Mutating a minibinder against a phage Holliday junction resolvase

The target was a Holliday junction resolvase, or possibly one domain of it, from the tailed phages (Caudoviricetes). Such enzymes cut four-way DNA junctions.

Target sequence: MEYIIHVKGMESAPQGSKKHVGNGIMVETSKRLKSWRNQVNLRAKLIVDDIIKEPVEIEVVFWFKRPKLHYLPCGMIRQAAPVYITNKNKGDLDKHCRALLDSLTKSAFADDSQVVSLHAVKKYCETESETGATIKIRTINETNLMGGLS

The binder began as a 93-residue helical design: QLKVDPKALEKAGKVLIKDPKKAIKEHKDTFKVAFQIFLIEEGIPLTLENFIVFIAAIMDDMGYSRKEIRKFVKKNRPDLEYMYKLIKKELLQ

The predicted pose of the binder on its target:
């Protein structure tokens, strides 16, 4: 069984980048992260039929907005514009994965220990409306060993 | 300063689940304001998909199971889409 969940129109928020420097900074990070997790959670509940109890494989693309410097004045993407995100401005990939897995726990599967394979990438999107994430969840079924031996 | 009475929204939600056409007729403005608040607080754009997610969030808060929410949305998609179109028209004016 494979499920595909789309979040469009908001960027993924990284988890675990907080420091204890004051209530204002923690509150701001918590609001953006809270909204992201809520949107993933709600959409997972709409797509996934029942809480998955089997092991799962996850493939995810986190889609980010291109900075203005990637564009020519005419609106075309510069030839030299990077395809992949290697700067620190959007957050580390593992922090985005952590937020994602927490958001999917209790909405798609019972516990993040069920995730046996995770393939993740950060990319710039082609259009601003496509910012967000494409999340594929595939259940791993046990081989019917007893049935095959009878 | 957009605000919605939580009791008014819960009442509107109960009517929606029972009779979507009645909810459109009598409670559209309550859903409109609540939806505006939802979009602002979540930081998401005005779309039909986000309206469906908003309705699902209301039903989840009311204690409906995911199976009940999915069944309701599938069965009542035309009425929900119609309500969205009316709300969108008013919000863009």
């Amino acid at each position: 069984m494979e499920y595909i969940i789309h979040v469009k129109g908001m960027e993924s928020a990284p988890q675990g980048s907080k420091k204890h420097v004051g209530n204002g900074i923690m509150v701001e990070t918590s609001k953006r992260l809270k909204s992201w997790r809520n949107q993933v959670n709600l959409r997972a509940k709409l797509i996934v039929d029942d809480i998955i109890k089997e092991p799962v494989e996850i493939e995810v693309v986190f889609w980010f907005k291109r900075p203005k410097l990637h564009y020519l004045p005419c609106g075309m993407i510069r030839q030299a514009a990077p395809v992949y995100i290697t700067n620190k401005n959007k957050g580390d990939l593992d922090k985005h994965c952590r937020a994602l897995l927490d958001s999917l726990t209790k909405s798609a599967f019972a516990d993040d220990s069920q995730v046996v394979s995770l393939h993740a990438v950060k990319k710039y999107c082609e259009t601003e409306s496509e910012t967000g994430a494409t999340i594929k969840i595939r259940t791993i079924n046990e081989t019917n060993l007893m049935g095959g031996l009878s | 300063q957009l605000k919605v009475d939580p009791k008014a929204l819960e009442k509107a939600g109960k009517v929606l689940i029972k009779d979507p056409k009645k909810a459109i007729k009598e409670h559209k403005d309550t859903f409109k304001v609540a939806f505006q608040i939802f979009l602002i607080e979540e930081g998401i754009p005005l779309t039909l998909e986000n309206f469906i997610v908003f309705i699902a969030a209301i039903m989840d808060d009311m204690g409906y199971s995911r199976k009940e929410i999915r069944k309701f949305v599938k069965k009542n998609r035309p009425d929900l889409e119609y309500m969205y179109k009316l709300i969108k028209k008013e919000l863009l004016q």

The site lay along the target helix running from Ser35 to Leu46, flanked by Lys8 to Met10 on one side and by loops carrying Val48 to Ile51, Lys106 and Ser107 on the other. All structures and changes in binding described here were predicted, and none was measured. Each mutant was made from the best design so far, the template, and compared with it.

The first mutant combined Phe38 to Leu with Glu42 to Gln and scored far below the template. Binder Phe38 had grazed target Gln39 and Leu42, while binder Glu42 had hydrogen-bonded to target Asn38 and Gln39. The mutant could not be placed reliably on the target, and the pair left it unclear which mutation was responsible.

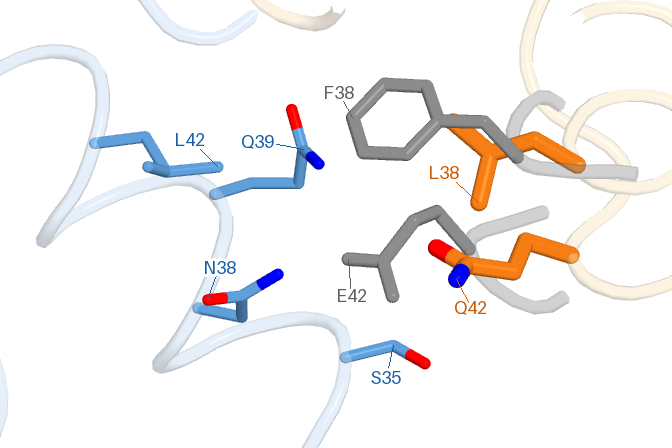
Phe38 to Leu and Glu42 to Gln, laid onto the template's pose by target Ser35, Asn38, Gln39 and Leu42, with old side chains gray, new ones orange and target residues blue. The close-ups each come from a single predicted structure, whose polar contacts are dashed; only those that persist from model to model count as bonds in the text.

Ala57 to Gln, in the binder's third helix, scored level with the template and was not kept. The glutamine still lay against target Leu42 and added a hydrogen bond to target Asn38. Elsewhere, binder Arg66 gained contact with target Ile51, and binder Glu49 lost its salt bridge to target Arg43, so gains and losses may have cancelled.

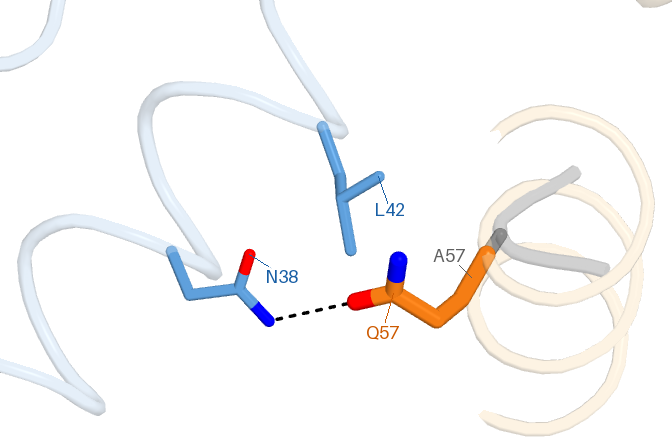
Ala57 to Gln beside target Asn38 and Leu42.

With Arg66 to Tyr, in the fourth helix, predicted affinity decreased. The arginine had rested on target Lys45 and hydrogen-bonded to the backbone of target Val48 and Ser107. Tyrosine kept only the packing, and some contacts elsewhere fell away. A rigid ring probably could not replace a flexible side chain tipped with hydrogen-bond donors.

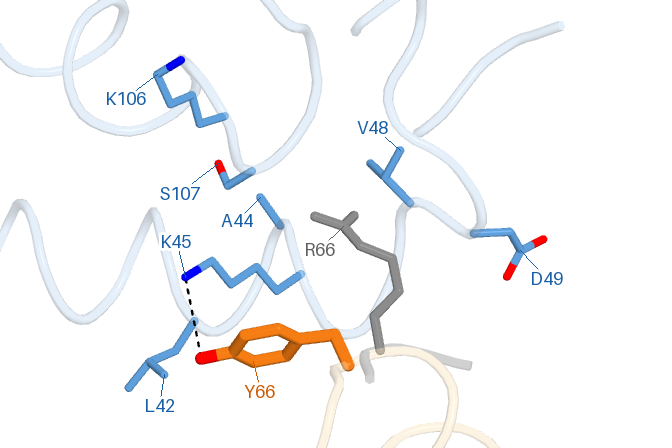
Arg66 to Tyr amid target residues including Lys45, Val48 and Ser107.

Glu49 to Arg together with Asp60 to Glu scored far below the template. These third-helix acids had formed salt bridges with target Arg43 and Lys45, respectively. One mutation reversed a charge and the other lengthened a side chain, and no dependable binding arrangement emerged.

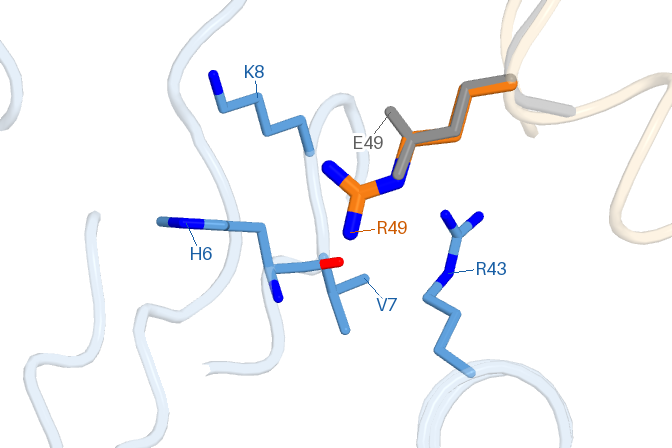
Glu49 to Arg, laid onto the template's pose near target His6, Val7, Lys8 and Arg43.

Glu49 to Arg alone also decreased predicted affinity sharply. In place of the salt bridge, a positive charge now sat close to target Lys8 and Arg43. Since the Ala57 mutant had lost that bridge at no net cost, repulsion was the likelier problem.

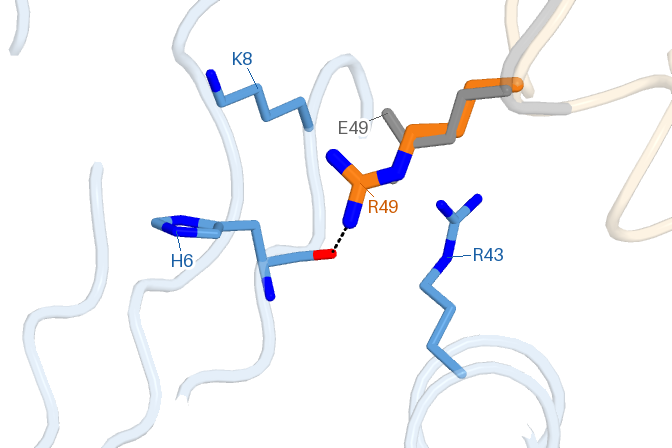
Glu49 to Arg near target His6, Lys8 and Arg43.

The Val53 to Tyr mutant scored well below the template. In the middle of the third helix, valine had nestled against target Leu42 and Arg43, and tyrosine reached target Leu46 as well. However, binder Glu42 lost its hydrogen bond to target Asn38, and binder Arg70 its salt bridge to target Asp49. Losses at both ends of the site suggested that the bulky ring had shifted the binder.

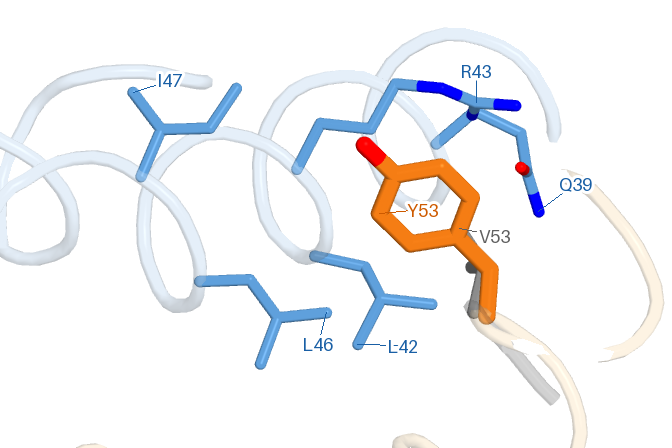
Val53 to Tyr among target Gln39, Leu42, Arg43, Leu46 and Ile47.

Pairing Asp60 to Arg with Arg66 to Tyr brought a large decrease in predicted affinity. The complex was too uncertain to read. Tyr66 had already been unfavorable alone, and replacing the acidic partner of target Lys45 with a positive charge plausibly added to the cost.

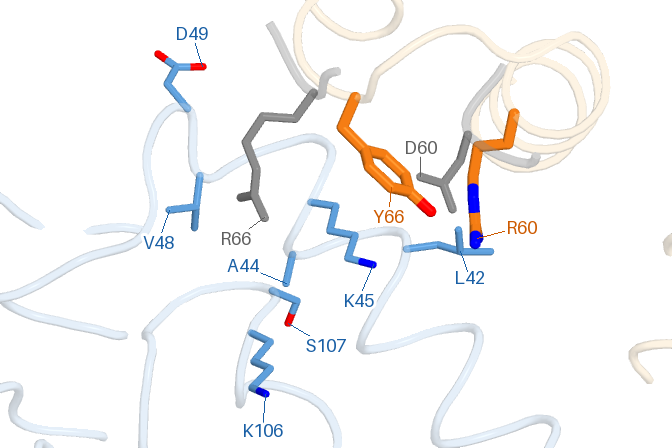
Asp60 to Arg and Arg66 to Tyr near target residues including Leu42, Lys45, Val48 and Ser107.

Glu42 to Gln with Asp60 to Gln scored above the template and replaced it. At the end of the second helix, binder Gln42 kept the hydrogen bonds to target Asn38 and Gln39, and packed against Gln39 instead of Ser35. Binder Gln60 met target Lys45 with a hydrogen bond instead of a salt bridge. Both acids had become neutral while keeping their polar partners.

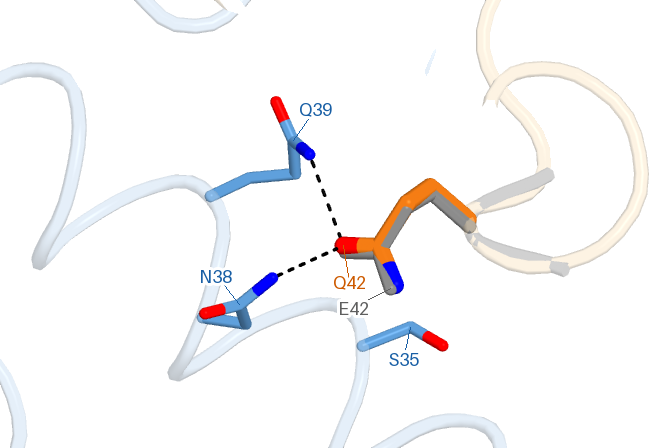
Glu42 to Gln beside target Ser35, Asn38 and Gln39.

When Gln42 to Glu was tried on this new template, predicted affinity decreased steeply. The hydrogen bonds to target Asn38 and Gln39 survived, and the packing moved back to Ser35. This isolated a preference for Gln42, at least alongside Gln60. The contacts explained little of so large a drop, but a carboxylate may pay more to shed water without finding a countercharge among neutral amides.

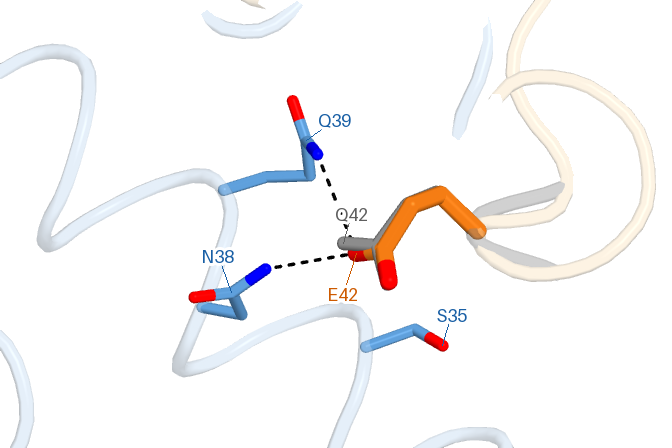
Gln42 to Glu beside target Ser35, Asn38 and Gln39.

Ile69 to Met increased predicted affinity and was carried forward. This fourth-helix residue had only brushed target Leu46, and as methionine it brushed target Lys45. Such light contacts did not account for the gain, though an unbranched, flexible side chain might have fitted more easily.

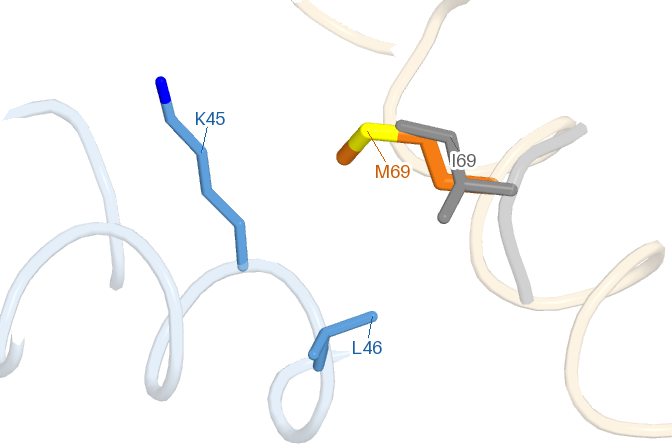
Ile69 to Met near target Lys45 and Leu46.

A mutant carrying Asn50 to Tyr and Gln60 to Asp scored far below the template. Binder Asn50 had hydrogen-bonded to target Arg43. The tyrosine instead lay against target Gln39 and Arg43 and bonded to the backbone of target Lys8, while Asp60 restored the salt bridge to target Lys45. These reasonable-looking contacts did not explain the drop, and either mutation could have caused it.

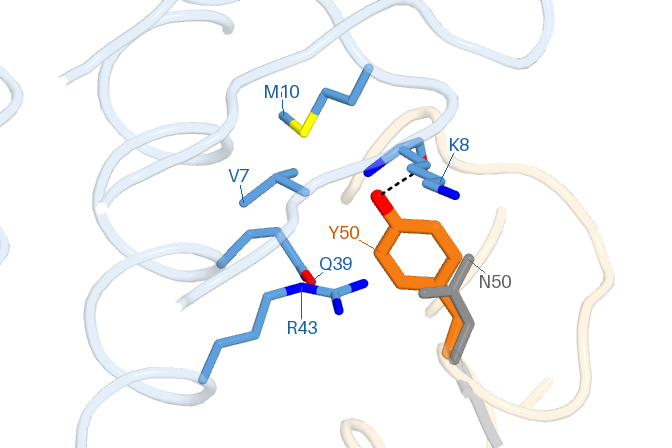
Asn50 to Tyr among target Val7, Lys8, Met10, Gln39 and Arg43.

Predicted affinity decreased greatly with Pro45 to Ser plus Ala56 to Glu. Binder Pro45, in the loop before the third helix, had sat on target Gly9, and binder Ala56 on target Leu46. No trustworthy complex resulted. A looser loop or a charge pressed against leucine could each have been responsible.

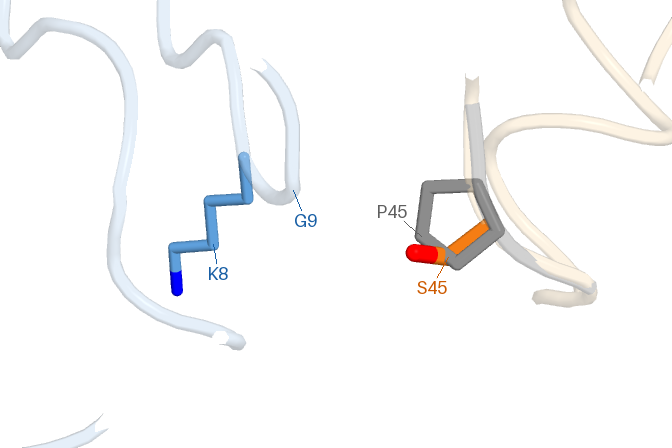
Pro45 to Ser, laid onto the template's pose by target Lys8 and Gly9.

Asn50 to Ile with Arg66 to Lys likewise scored far below the template, and its placement was unresolved. Isoleucine could not supply the side-chain hydrogen bond to target Arg43. Lysine kept the charge but lacked the reach and broad tip of the arginine, which had touched target Lys45 and Ile51 and bonded to the backbone of target Ser107. The two effects were not separated.

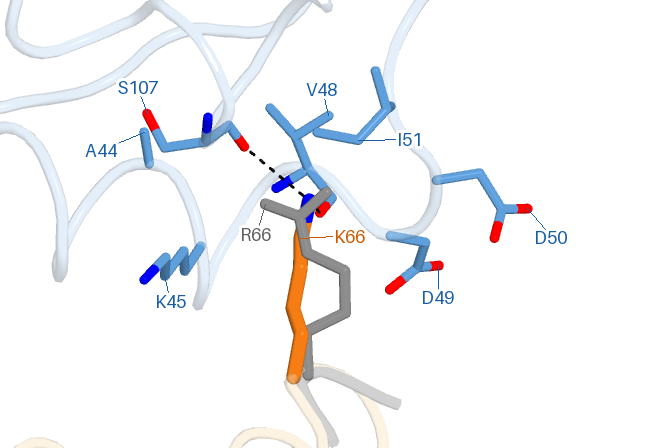
Arg66 to Lys near target residues including Lys45, Ile51 and Ser107.

Arg66 to Tyr combined with Arg70 to Met decreased predicted affinity by a wide margin. Binder Arg70 had formed a salt bridge with target Asp49 and hydrogen bonds to the backbone of target Leu46 and Ile47, which methionine's side chain could not make. With both arginines gone the model found no convincing fit, perhaps because this end of the interface had lost its anchors.

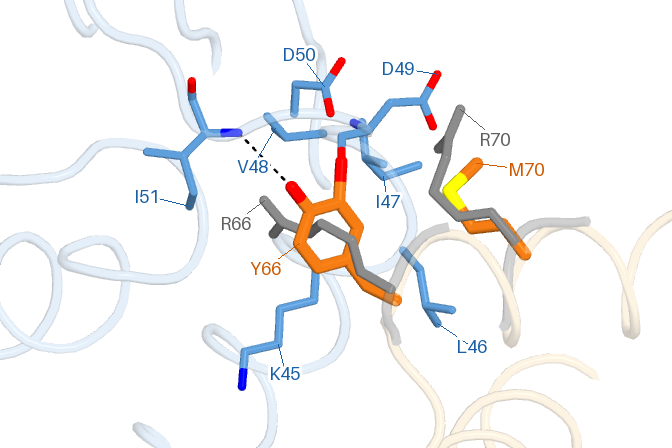
Arg66 to Tyr and Arg70 to Met facing the target stretch from Lys45 to Ile51.

Phe38 to Tyr with Ala57 to Gln scored above the template and took its place. The new hydroxyl on binder residue 38 turned a glancing contact with target Gln39 into a hydrogen bond. Binder Gln57 again bonded to target Asn38 while lying on target Leu42, which binder Ala56 now also touched. Gln57 alone had made no difference on an earlier template, which hinted at a role for the tyrosine, but Tyr38 was never tried alone.

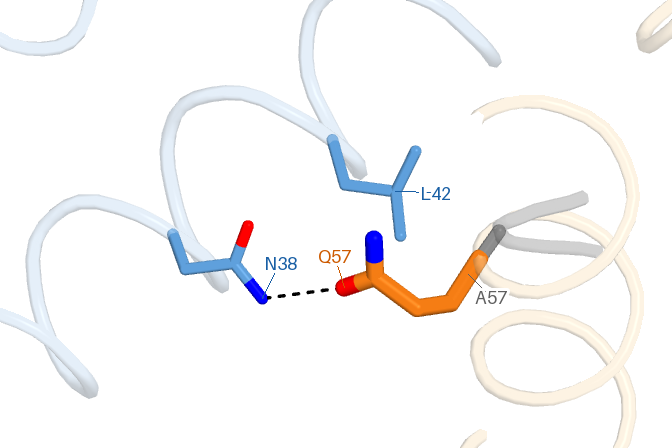
Ala57 to Gln beside target Asn38 and Leu42.

Asp61 to Asn left predicted affinity essentially unchanged and was not adopted. Neither side chain made a lasting contact with the target, consistent with a third-helix position outside the interface.

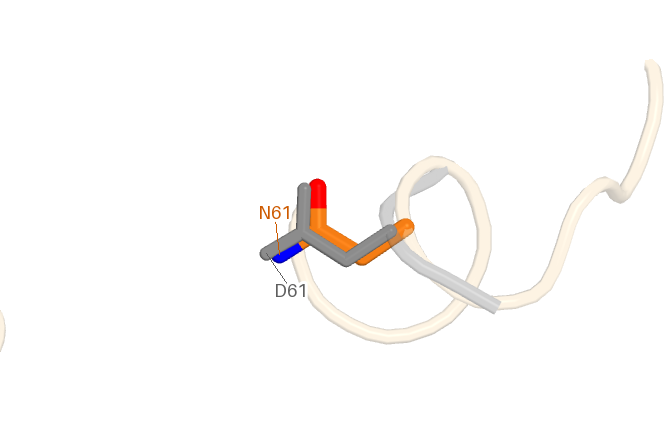
Asp61 to Asn, with no target residue near enough to be drawn.

The best design carried Phe38 to Tyr, Glu42 to Gln, Ala57 to Gln, Asp60 to Gln and Ile69 to Met. It scored far above the starting design, with a confidently predicted interface.

Final sequence: QLKVDPKALEKAGKVLIKDPKKAIKEHKDTFKVAFQIYLIEQGIPLTLENFIVFIAQIMQDMGYSRKEMRKFVKKNRPDLEYMYKLIKKELLQ

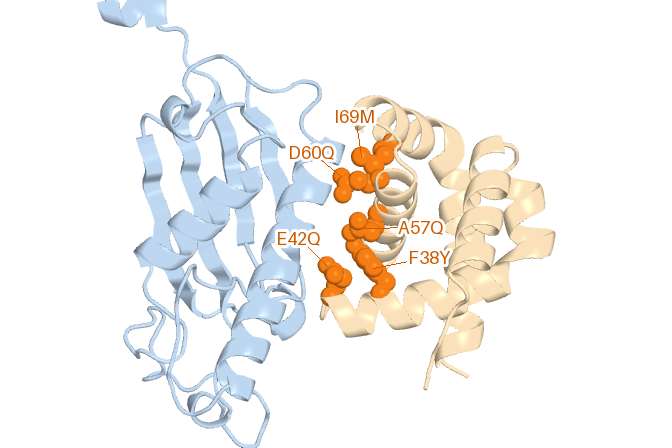
The final complex, with the target pale blue, the binder pale orange and side chains that differ from the start as orange spheres.

Overall, the predictions favored neutral hydrogen-bonding side chains opposite target Asn38 and Gln39, most clearly binder Gln42, accompanied by Tyr38 and Gln57. Target Leu42 and Leu46 were covered by compact Val53 and Ala56, with flexible Met69 finally settling against target Leu42 and Lys45. Binder Asn50 and Gln60 gave polar partners to target Arg43 and Lys45, while Ile44 and Pro45 lay on target Met10 and Gly9. At the far end, the models favored keeping Arg66, which bonded to the backbone of target Val48 and Ser107, and probably Arg70, against target Leu46 and Asp49. They argued against an acid at binder position 42, a positive charge at 49, and a bulky aromatic ring at 53 or 66.